Q: What are the target and the starting design, and how do they fit together?

A: The target is a fungal enoyl-CoA hydratase, possibly a single domain of it: MRSVNYSQFSFFNIYFPAEFVVHVEINRPRKLNAFNKETWTQLRDIFHLISTDPNVRVAILSGAGERAFTSGLELSPGLLAMLNGGDYEEERARFMTRRVIRDFQDSISSIENCSKPVIGLAHGVAFGLGIDILSATDIRICTSDVRFSVKEVDIALAADIGTLQRLPKVVNSLSWCKDVVYTARVFGAQEAHVQGFVSNVVASKEEGLEAAFELAKIIVAKSPVAVQGSKHLINYSRDRTVQDGLEYTATWNAFAIGKDMKDAVASTMSKSKPQYGKL

The starting design is a 73-residue minibinder: DDKEMAEETIKAFEMLLDILKKNPSKYKSGNLKYAAAKMVLTYFSFKEIVEEDLDEEFKKADSLIAQIAKLFS

Folding the sequences together gives this model.
């Protein structure tokens, strides 16, 4: 019986297509899956729940409808008031705006900071915020019709919700990264695949979901200690020296070696599938 | 419905313009410029996705954006 309540999130559909797999779907297709404050707050709360839910080992993140993964930030009077920083004088208003930006950044970071692997499926359009969100996922799949863009320079804005920090670290070429960021040009599935932003291109959203689910099933079959540890250690090491990462990994693994490794060895010797404890 | 989204976009820019006209001291914060920039980004994304004949709606939105930009200059 699942003890964690996922039914409270009005801007998302949340499915459990298999044991230990959650599928999080952005569900504002009439608004091209645009985000308002409530949407990004719910996103953060969802990934906080997933991160500690022992009945989840892998998450899939997608957008409802056929036209867009997300079109970006939603226009609303509430957003305008929030981003304006209220009726403060200029100095204090800038502090309030910084707090809003940090809150939004923290929402997107919840995907990266989730203890569970997150598979992102991009389809249709993923502009601006879409790149911030996708860059925070661990594994990315896209449809062949996808259109990506880091749009922010078109409006004289440096992207500020995560793309400039994450995109350079999830692609093969910094020169290419700067090209798409400085031009705001639209790039497609083939280009994204060549540059390593996505690891798989599929013909349709339905095929993409099937591919994501098959990948999730493979991951679910592995030790959650080892998988979650691997995500943690890869992300820890990304911004540090190889030597610092190796020192931490040695200590982490000395802590983490235990029952799952014993169970994996036993299963291999008996030619059966291991059954790992929840985490 | 794309037309409904375009009309909502127009209303959002009308509200921003109204706020700017009613409280000129807000121009100095810089925060309203940031909010306006985010709104324009979403509008350009919407405009690029929609290829329907919404020329009247887009012309009205473009006019509102120009008026807003004038108030920031």
């Amino acid at each position: 019986m699942r003890s964690v309540n996922y039914s409270q999130f009005s801007f998302f559909n949340i499915y459990f297509p298999a044991e230990f797999v959650v599928h999080v779907e952005i569900n504002r297709p009439r608004k091209l899956n645009a985000f308002n404050k409530e949407t990004w707050t719910q996103l953060r709360d969802i990934f906080h729940l997933i991160s500690t839910d022992p009945n989840v080992r892998v998450a899939i993140l997608s957008g409802a409808g056929e036209r867009a993964f997300t079109s970006g930030l939603e226009l609303s009077p509430g957003l305008l008031a929030m981003l304006n920083g209220g009726d403060y004088e200029e100095e204090r208003a800038r502090f309030m705006t910084r707090r809003v930006i940090r809150d939004f950044q923290d929402s997107i970071s919840s995907i990266e900071n989730c203890s569970k692997p997150v598979i992102g499926l991009a389809h249709g359009v993923a502009f601006g915020l879409g790149i911030d969100i996708l860059s925070a996922t661990d594994i990315r799949i896209c449809t062949s019709d996808v259109r990506f863009s880091v749009k922010e320079v078109d409006i004289a804005l440096a992207a500020d919700i995560g793309t400039l920090q994450r995109l350079p670290k999830v692609v093969n070429s910094l020169s290419w990264c700067k090209d798409v960021v400085y031009t705001a040009r639209v790039f497609g599935a083939q280009e994204a695949h060549v540059q390593g932003f996505v690891s798989n291109v599929v013909a349709s959203k339905e095929e993409g979901l099937e591919a994501a689910f098959e990948l999730a099933k493979i991951i679910v079959a592995k030790s959650p200690v080892a998988v979650q540890g691997s995500k943690h250690l890869i992300n820890y090491s990304r911004d540090r020296t190889v030597q610092d990462g190796l020192e931490y990994t040695a200590t982490w693994n000395a802590f983490a070696i235990g029952k799952d490794m014993k169970d994996a060895v036993a299963s291999t010797m008996s030619k059966s599938k291991p059954q790992y404890g929840k985490l | 419905d794309d037309k409904e989204m375009a009309e909502e976009t127009i209303k959002a820019f009308e509200m921003l313009l109204d706020i700017l006209k009613k409280n000129p001291s807000k121009y100095k914060s810089g925060n309203l410029k940031y909010a306006a920039a985010k709104m324009v980004l979403t509008y350009f994304s919407f405009k690029e996705i929609v290829e329907e004949d919404l020329d009247e709606e887009f012309k009205k939105a473009d006019s509102l954006i120009a008026q807003i930009a004038k108030l920031f200059s």

All structures and binding effects here come from computation, not measurement. The binder's first helix lies along the target's Leu75, Pro77 and Leu80. Its third helix runs from the target's Asn84 and Thr97, past Leu157, Asp160 and Ile155, to Phe127.

Q: Is Y34K, in the third helix, predicted to strengthen the binder's hold on the target?

A: No, predicted binding gets weaker. The binder's Tyr34 packs against the target's Leu83, Thr97, Ile101, Leu157 and Asp160, and hydrogen-bonds to Asp160. The lysine variant has no reliable modelled placement, so its contacts are unknown, but a flexible, charged chain plausibly suits this largely nonpolar site poorly. Tyr34 stays.

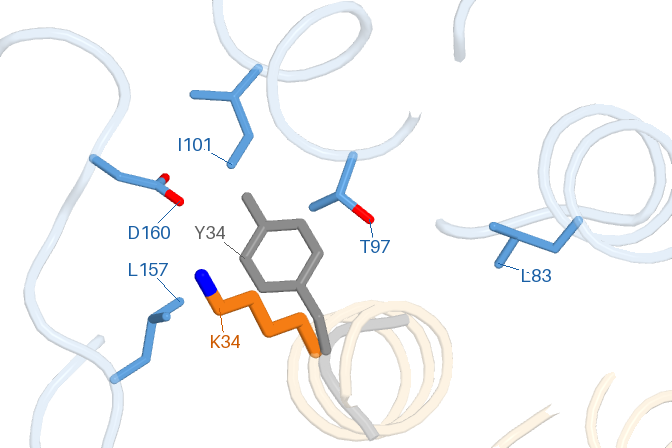
Y34K beside Leu83, Thr97, Ile101, Leu157 and Asp160, with the old side chain gray, the new one orange and target residues blue. The close-ups each come from a single predicted structure, whose polar contacts are dashed; a bond that most other predictions lack is treated as absent in the text.

Q: Would you expect A12V, in the first helix, to destabilise the complex?

A: No, the complex is likely stabilised. The binder's Ala12 touches only the target's Leu75, while valine also reaches Ser76 and Pro77. Its extra methyl groups may fill space there, though contacts shift elsewhere too, including the loss of salt bridges to the target's Asp87 and Lys151. This variant becomes the working design.

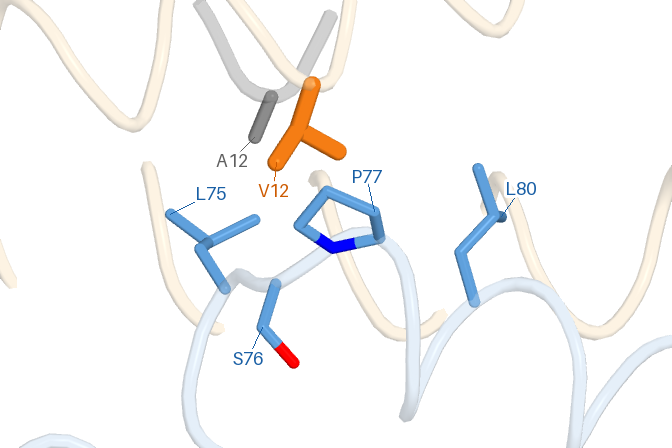
A12V with the target's Leu75, Ser76, Pro77 and Leu80.

Q: True or false: E8Y, one helical turn earlier, would cost the binder some predicted binding.

A: False; binding is predicted to be retained. In the working design, Glu8 only grazes the target's Leu75, Ser76 and Pro77, and tyrosine does the same. The ring apparently finds nothing to settle against, and Glu8 stays.

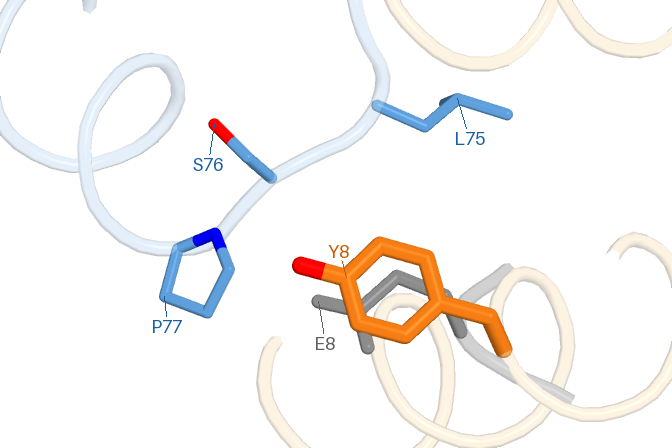
E8Y near the target's Leu75, Ser76 and Pro77.

Q: Does L16M, further along that helix, tighten the modelled hold?

A: No, predicted binding stays roughly where it was. Leucine and methionine, both nonpolar and similar in size, each rest on the target's Leu80. The mutation is not carried forward.

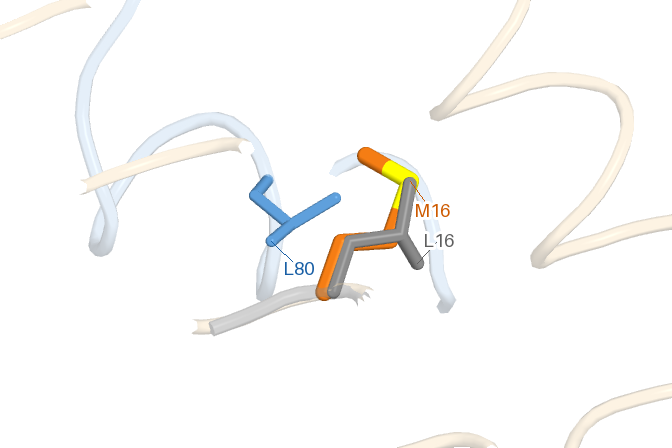
L16M with the target's Leu80.

Q: Would you expect N31Q, near the start of the third helix, to make the complex less stable?

A: No, stability likely stays the same. The binder's Asn31 hydrogen-bonds to the target's Thr97 and to the backbone of Asn84 and Ala93. The longer glutamine loses those bonds but still packs against Asn84, Ala93 and Arg94. The bonds may add little overall, since polar groups give up water to form them. The working design is unchanged.

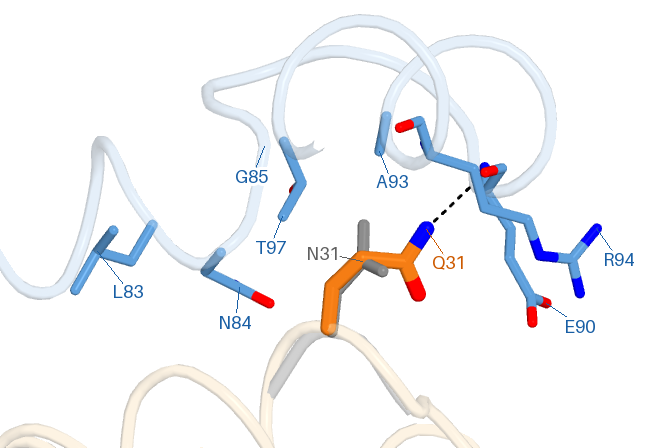
N31Q among the target's Asn84, Glu90, Ala93, Arg94 and Thr97.

Q: True or false: M39D, midway along the third helix, would reduce predicted binding.

A: True, and the predicted loss is large. The binder's Met39 lies against the target's Leu75, Leu79 and Leu80. Aspartate reaches only Leu75, and the binder's Leu32 and Ala35 also lose their packing on the target's Asn84 and Leu83. Placing a short, charged side chain among leucines probably sacrifices both packing and hydration. Met39 stays.

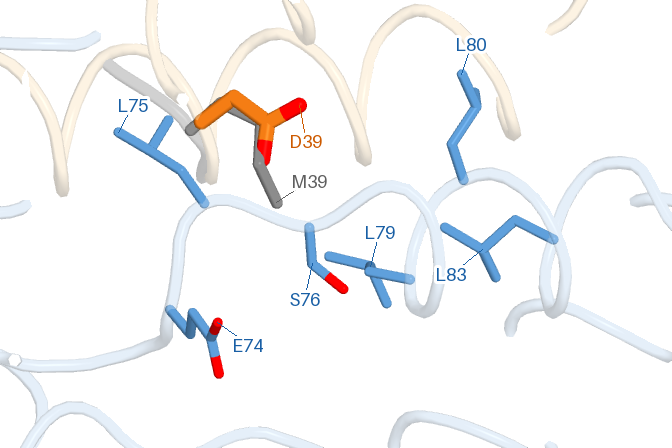
M39D with the target's Leu75, Leu79, Leu80 and Leu83.

Q: Is the binder's L32N, early in the third helix, expected to strengthen binding?

A: No, modelled binding is about the same. The binder's Leu32 packs on the target's Asn84 and hydrogen-bonds to it through its own backbone. Asparagine gives up the packing but still makes a hydrogen bond to Asn84, suggesting that this spot tolerates a polar side chain. Leucine is kept.

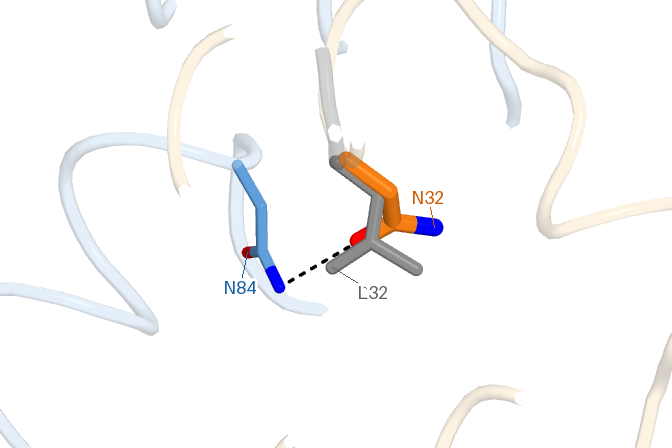
L32N beside the target's Asn84.

Q: Would you expect L41M+E48T, both in the third helix, to destabilise the complex?

A: No, stability is likely unchanged. Methionine at binder position 41 keeps leucine's contacts with the target's Lys151, Glu152 and Ile155. Threonine at 48 still touches the target's Phe127, but loses glutamate's packing on Val125 and its salt bridge to Arg147. Meanwhile the binder's Glu4 pairs with the target's Arg30, so losses and gains could be cancelling. Neither mutation is adopted.

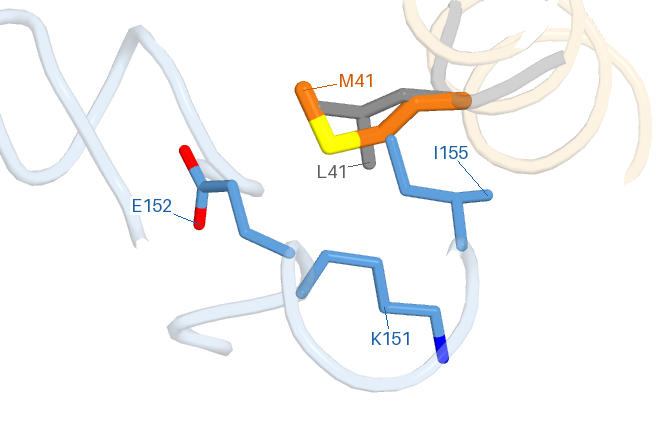
L41M with the target's Lys151, Glu152 and Ile155.

Q: True or false: N31S+T42A, in the same helix, would give up some predicted binding.

A: False; it is predicted to gain binding. The binder's Ser31 keeps hydrogen bonds to the target's Thr97 and the Ala93 backbone, and its own backbone now bonds to Glu90. The neighbouring Ser29 and Gly30 also hydrogen-bond to that glutamate. Ala42 loses threonine's hydrogen bond to the backbone of the target's Leu73 but stays against Leu75. Smaller side chains may let the helix seat better, though neither mutation can be credited separately. Both enter the working design.

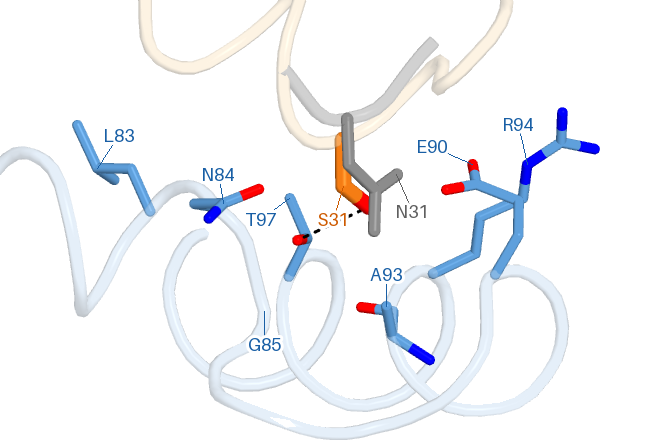
N31S among the target's Asn84, Glu90, Ala93, Arg94 and Thr97.

Q: Does E4D+V12A, in the first helix, improve the predicted hold?

A: No, predicted binding hardly moves. The binder's Glu4 only brushes the target's Arg30, and the shorter aspartate makes no consistent contact. Alanine at 12 touches the target's Ser76 and Pro77, just as valine now does. Valine's earlier advantage may therefore depend on the surrounding design, or be masked by E4D. Glu4 and Val12 stay.

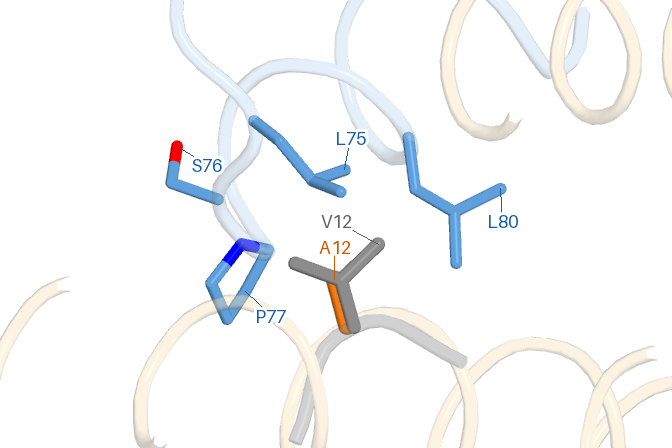
V12A with the target's Leu75, Ser76, Pro77 and Leu80.

Q: Would you expect Y34L+L41D, in the third helix, to unsettle the complex?

A: Yes, it is likely destabilised. Leucine at binder position 34 loses the hydrogen bond to the target's Asp160 and only skims Thr97, Ile101 and Leu157. Aspartate at 41 keeps contact with the target's Ile155 but brings a negative charge close to Glu152. Either lost packing or repulsion could be responsible, and both mutations are dropped.

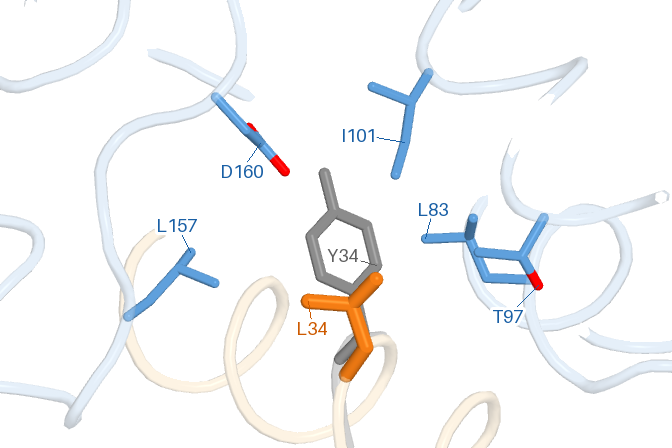
Y34L with the target's Leu83, Thr97, Ile101, Leu157 and Asp160.

Q: True or false: F44Q, later in that helix, would cost predicted binding.

A: False; modelled binding is retained. The binder's Phe44 rests on the target's Ile155, whereas glutamine makes only glancing contact with Asp154 and Ile155. The ring may matter little because the binder's Val40 and Leu41 also cover that isoleucine. Phe44 remains in the working design.

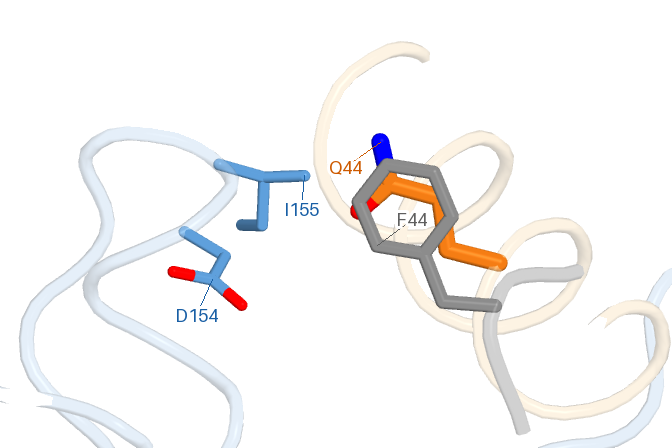
F44Q near the target's Asp154 and Ile155.

Q: Is S45T, at the next position, predicted to strengthen the hold?

A: Yes, it strengthens predicted binding. The binder's Ser45 packs against the target's Ser71 and Phe127 and hydrogen-bonds to the Ser71 backbone. Threonine loses that bond while keeping both packing partners. Its added methyl may fit more snugly by the aromatic ring, though the contacts alone don't establish this. Far away, the binder's Asp1 also gains a backbone-to-backbone hydrogen bond with the target's Arg30. Thr45 joins the working design.

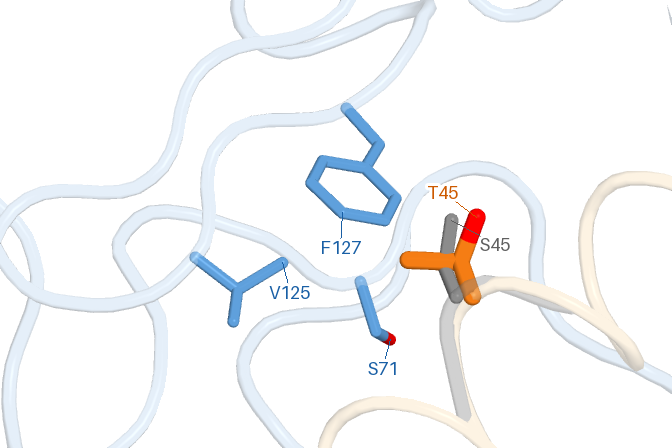
S45T with the target's Ser71, Val125 and Phe127.

Q: Would you expect Y34L on its own to destabilise the complex?

A: Yes, it is likely destabilised by a large margin. The binder's Tyr34 packs against the target's Thr97, Ile101, Leu157 and Asp160, while leucine scarcely reaches them and cannot hydrogen-bond to Asp160. Nonpolar character alone seems insufficient, and the site probably needs the ring's reach, its hydroxyl or both. This mutation could also account for the loss with Y34L+L41D, leaving the effect of Asp41 unresolved. Tyrosine stays.

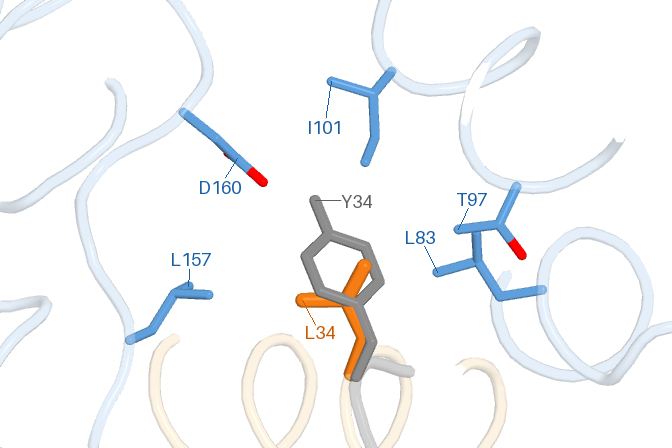
Y34L beside the target's Leu83, Thr97, Ile101, Leu157 and Asp160.

Q: True or false: L32Y+Y34L, in the third helix, would cost the binder some predicted binding.

A: True, predicted binding is lost, though less than with Y34L alone. The binder's Tyr32 packs on and hydrogen-bonds to the target's Asn84, much as Leu32 does. Leu34 again has only faint contact with the target's Thr97, Ile101, Leu157 and Asp160. Tyr32 may soften the loss, for reasons the contacts leave unclear, but it does not fill the vacated site. Neither mutation is kept.

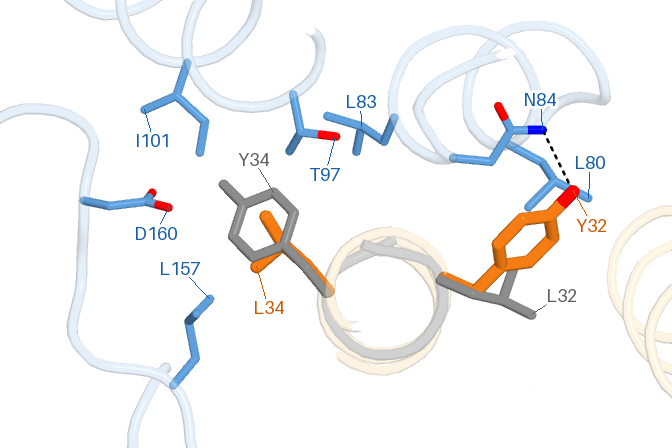
L32Y+Y34L with the target's Asn84, Thr97, Ile101, Leu157 and Asp160.

Q: Which design comes out best overall?

A: The one carrying A12V+N31S+T42A+S45T, which has a confidently modelled interface and is predicted to bind far better than the starting design.

Its sequence is: DDKEMAEETIKVFEMLLDILKKNPSKYKSGSLKYAAAKMVLAYFTFKEIVEEDLDEEFKKADSLIAQIAKLFS

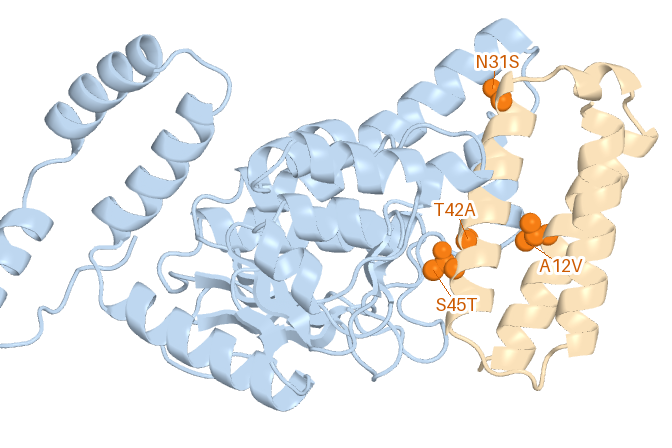
The whole final complex, with the target pale blue, the binder pale orange and side chains that differ from the start as orange spheres.

Q: What does this target want from a binder?

A: The predictions favor two anchors in the binder's third helix. One is tyrosine at 34, reaching the target's Thr97, Ile101 and Leu157 and hydrogen-bonding to Asp160. The other is a long nonpolar side chain at 39, here methionine, against the target's Leu75, Leu79 and Leu80. The binder's Lys38 also pairs with Asp160, though no variant tests it.

Around these, the predictions favor small side chains: serine at 31 together with alanine at 42, threonine at 45 by the target's Phe127 and, less certainly, valine at 12 by Pro77. Binder positions 8, 16, 32 and 44 tolerate the substitutions tried, as does the pair L41M+E48T.

The changes to avoid, by these predictions, are lysine or leucine at binder position 34 and aspartate at 39. A negative charge at 41, next to the target's Glu152, is suspect but unproven.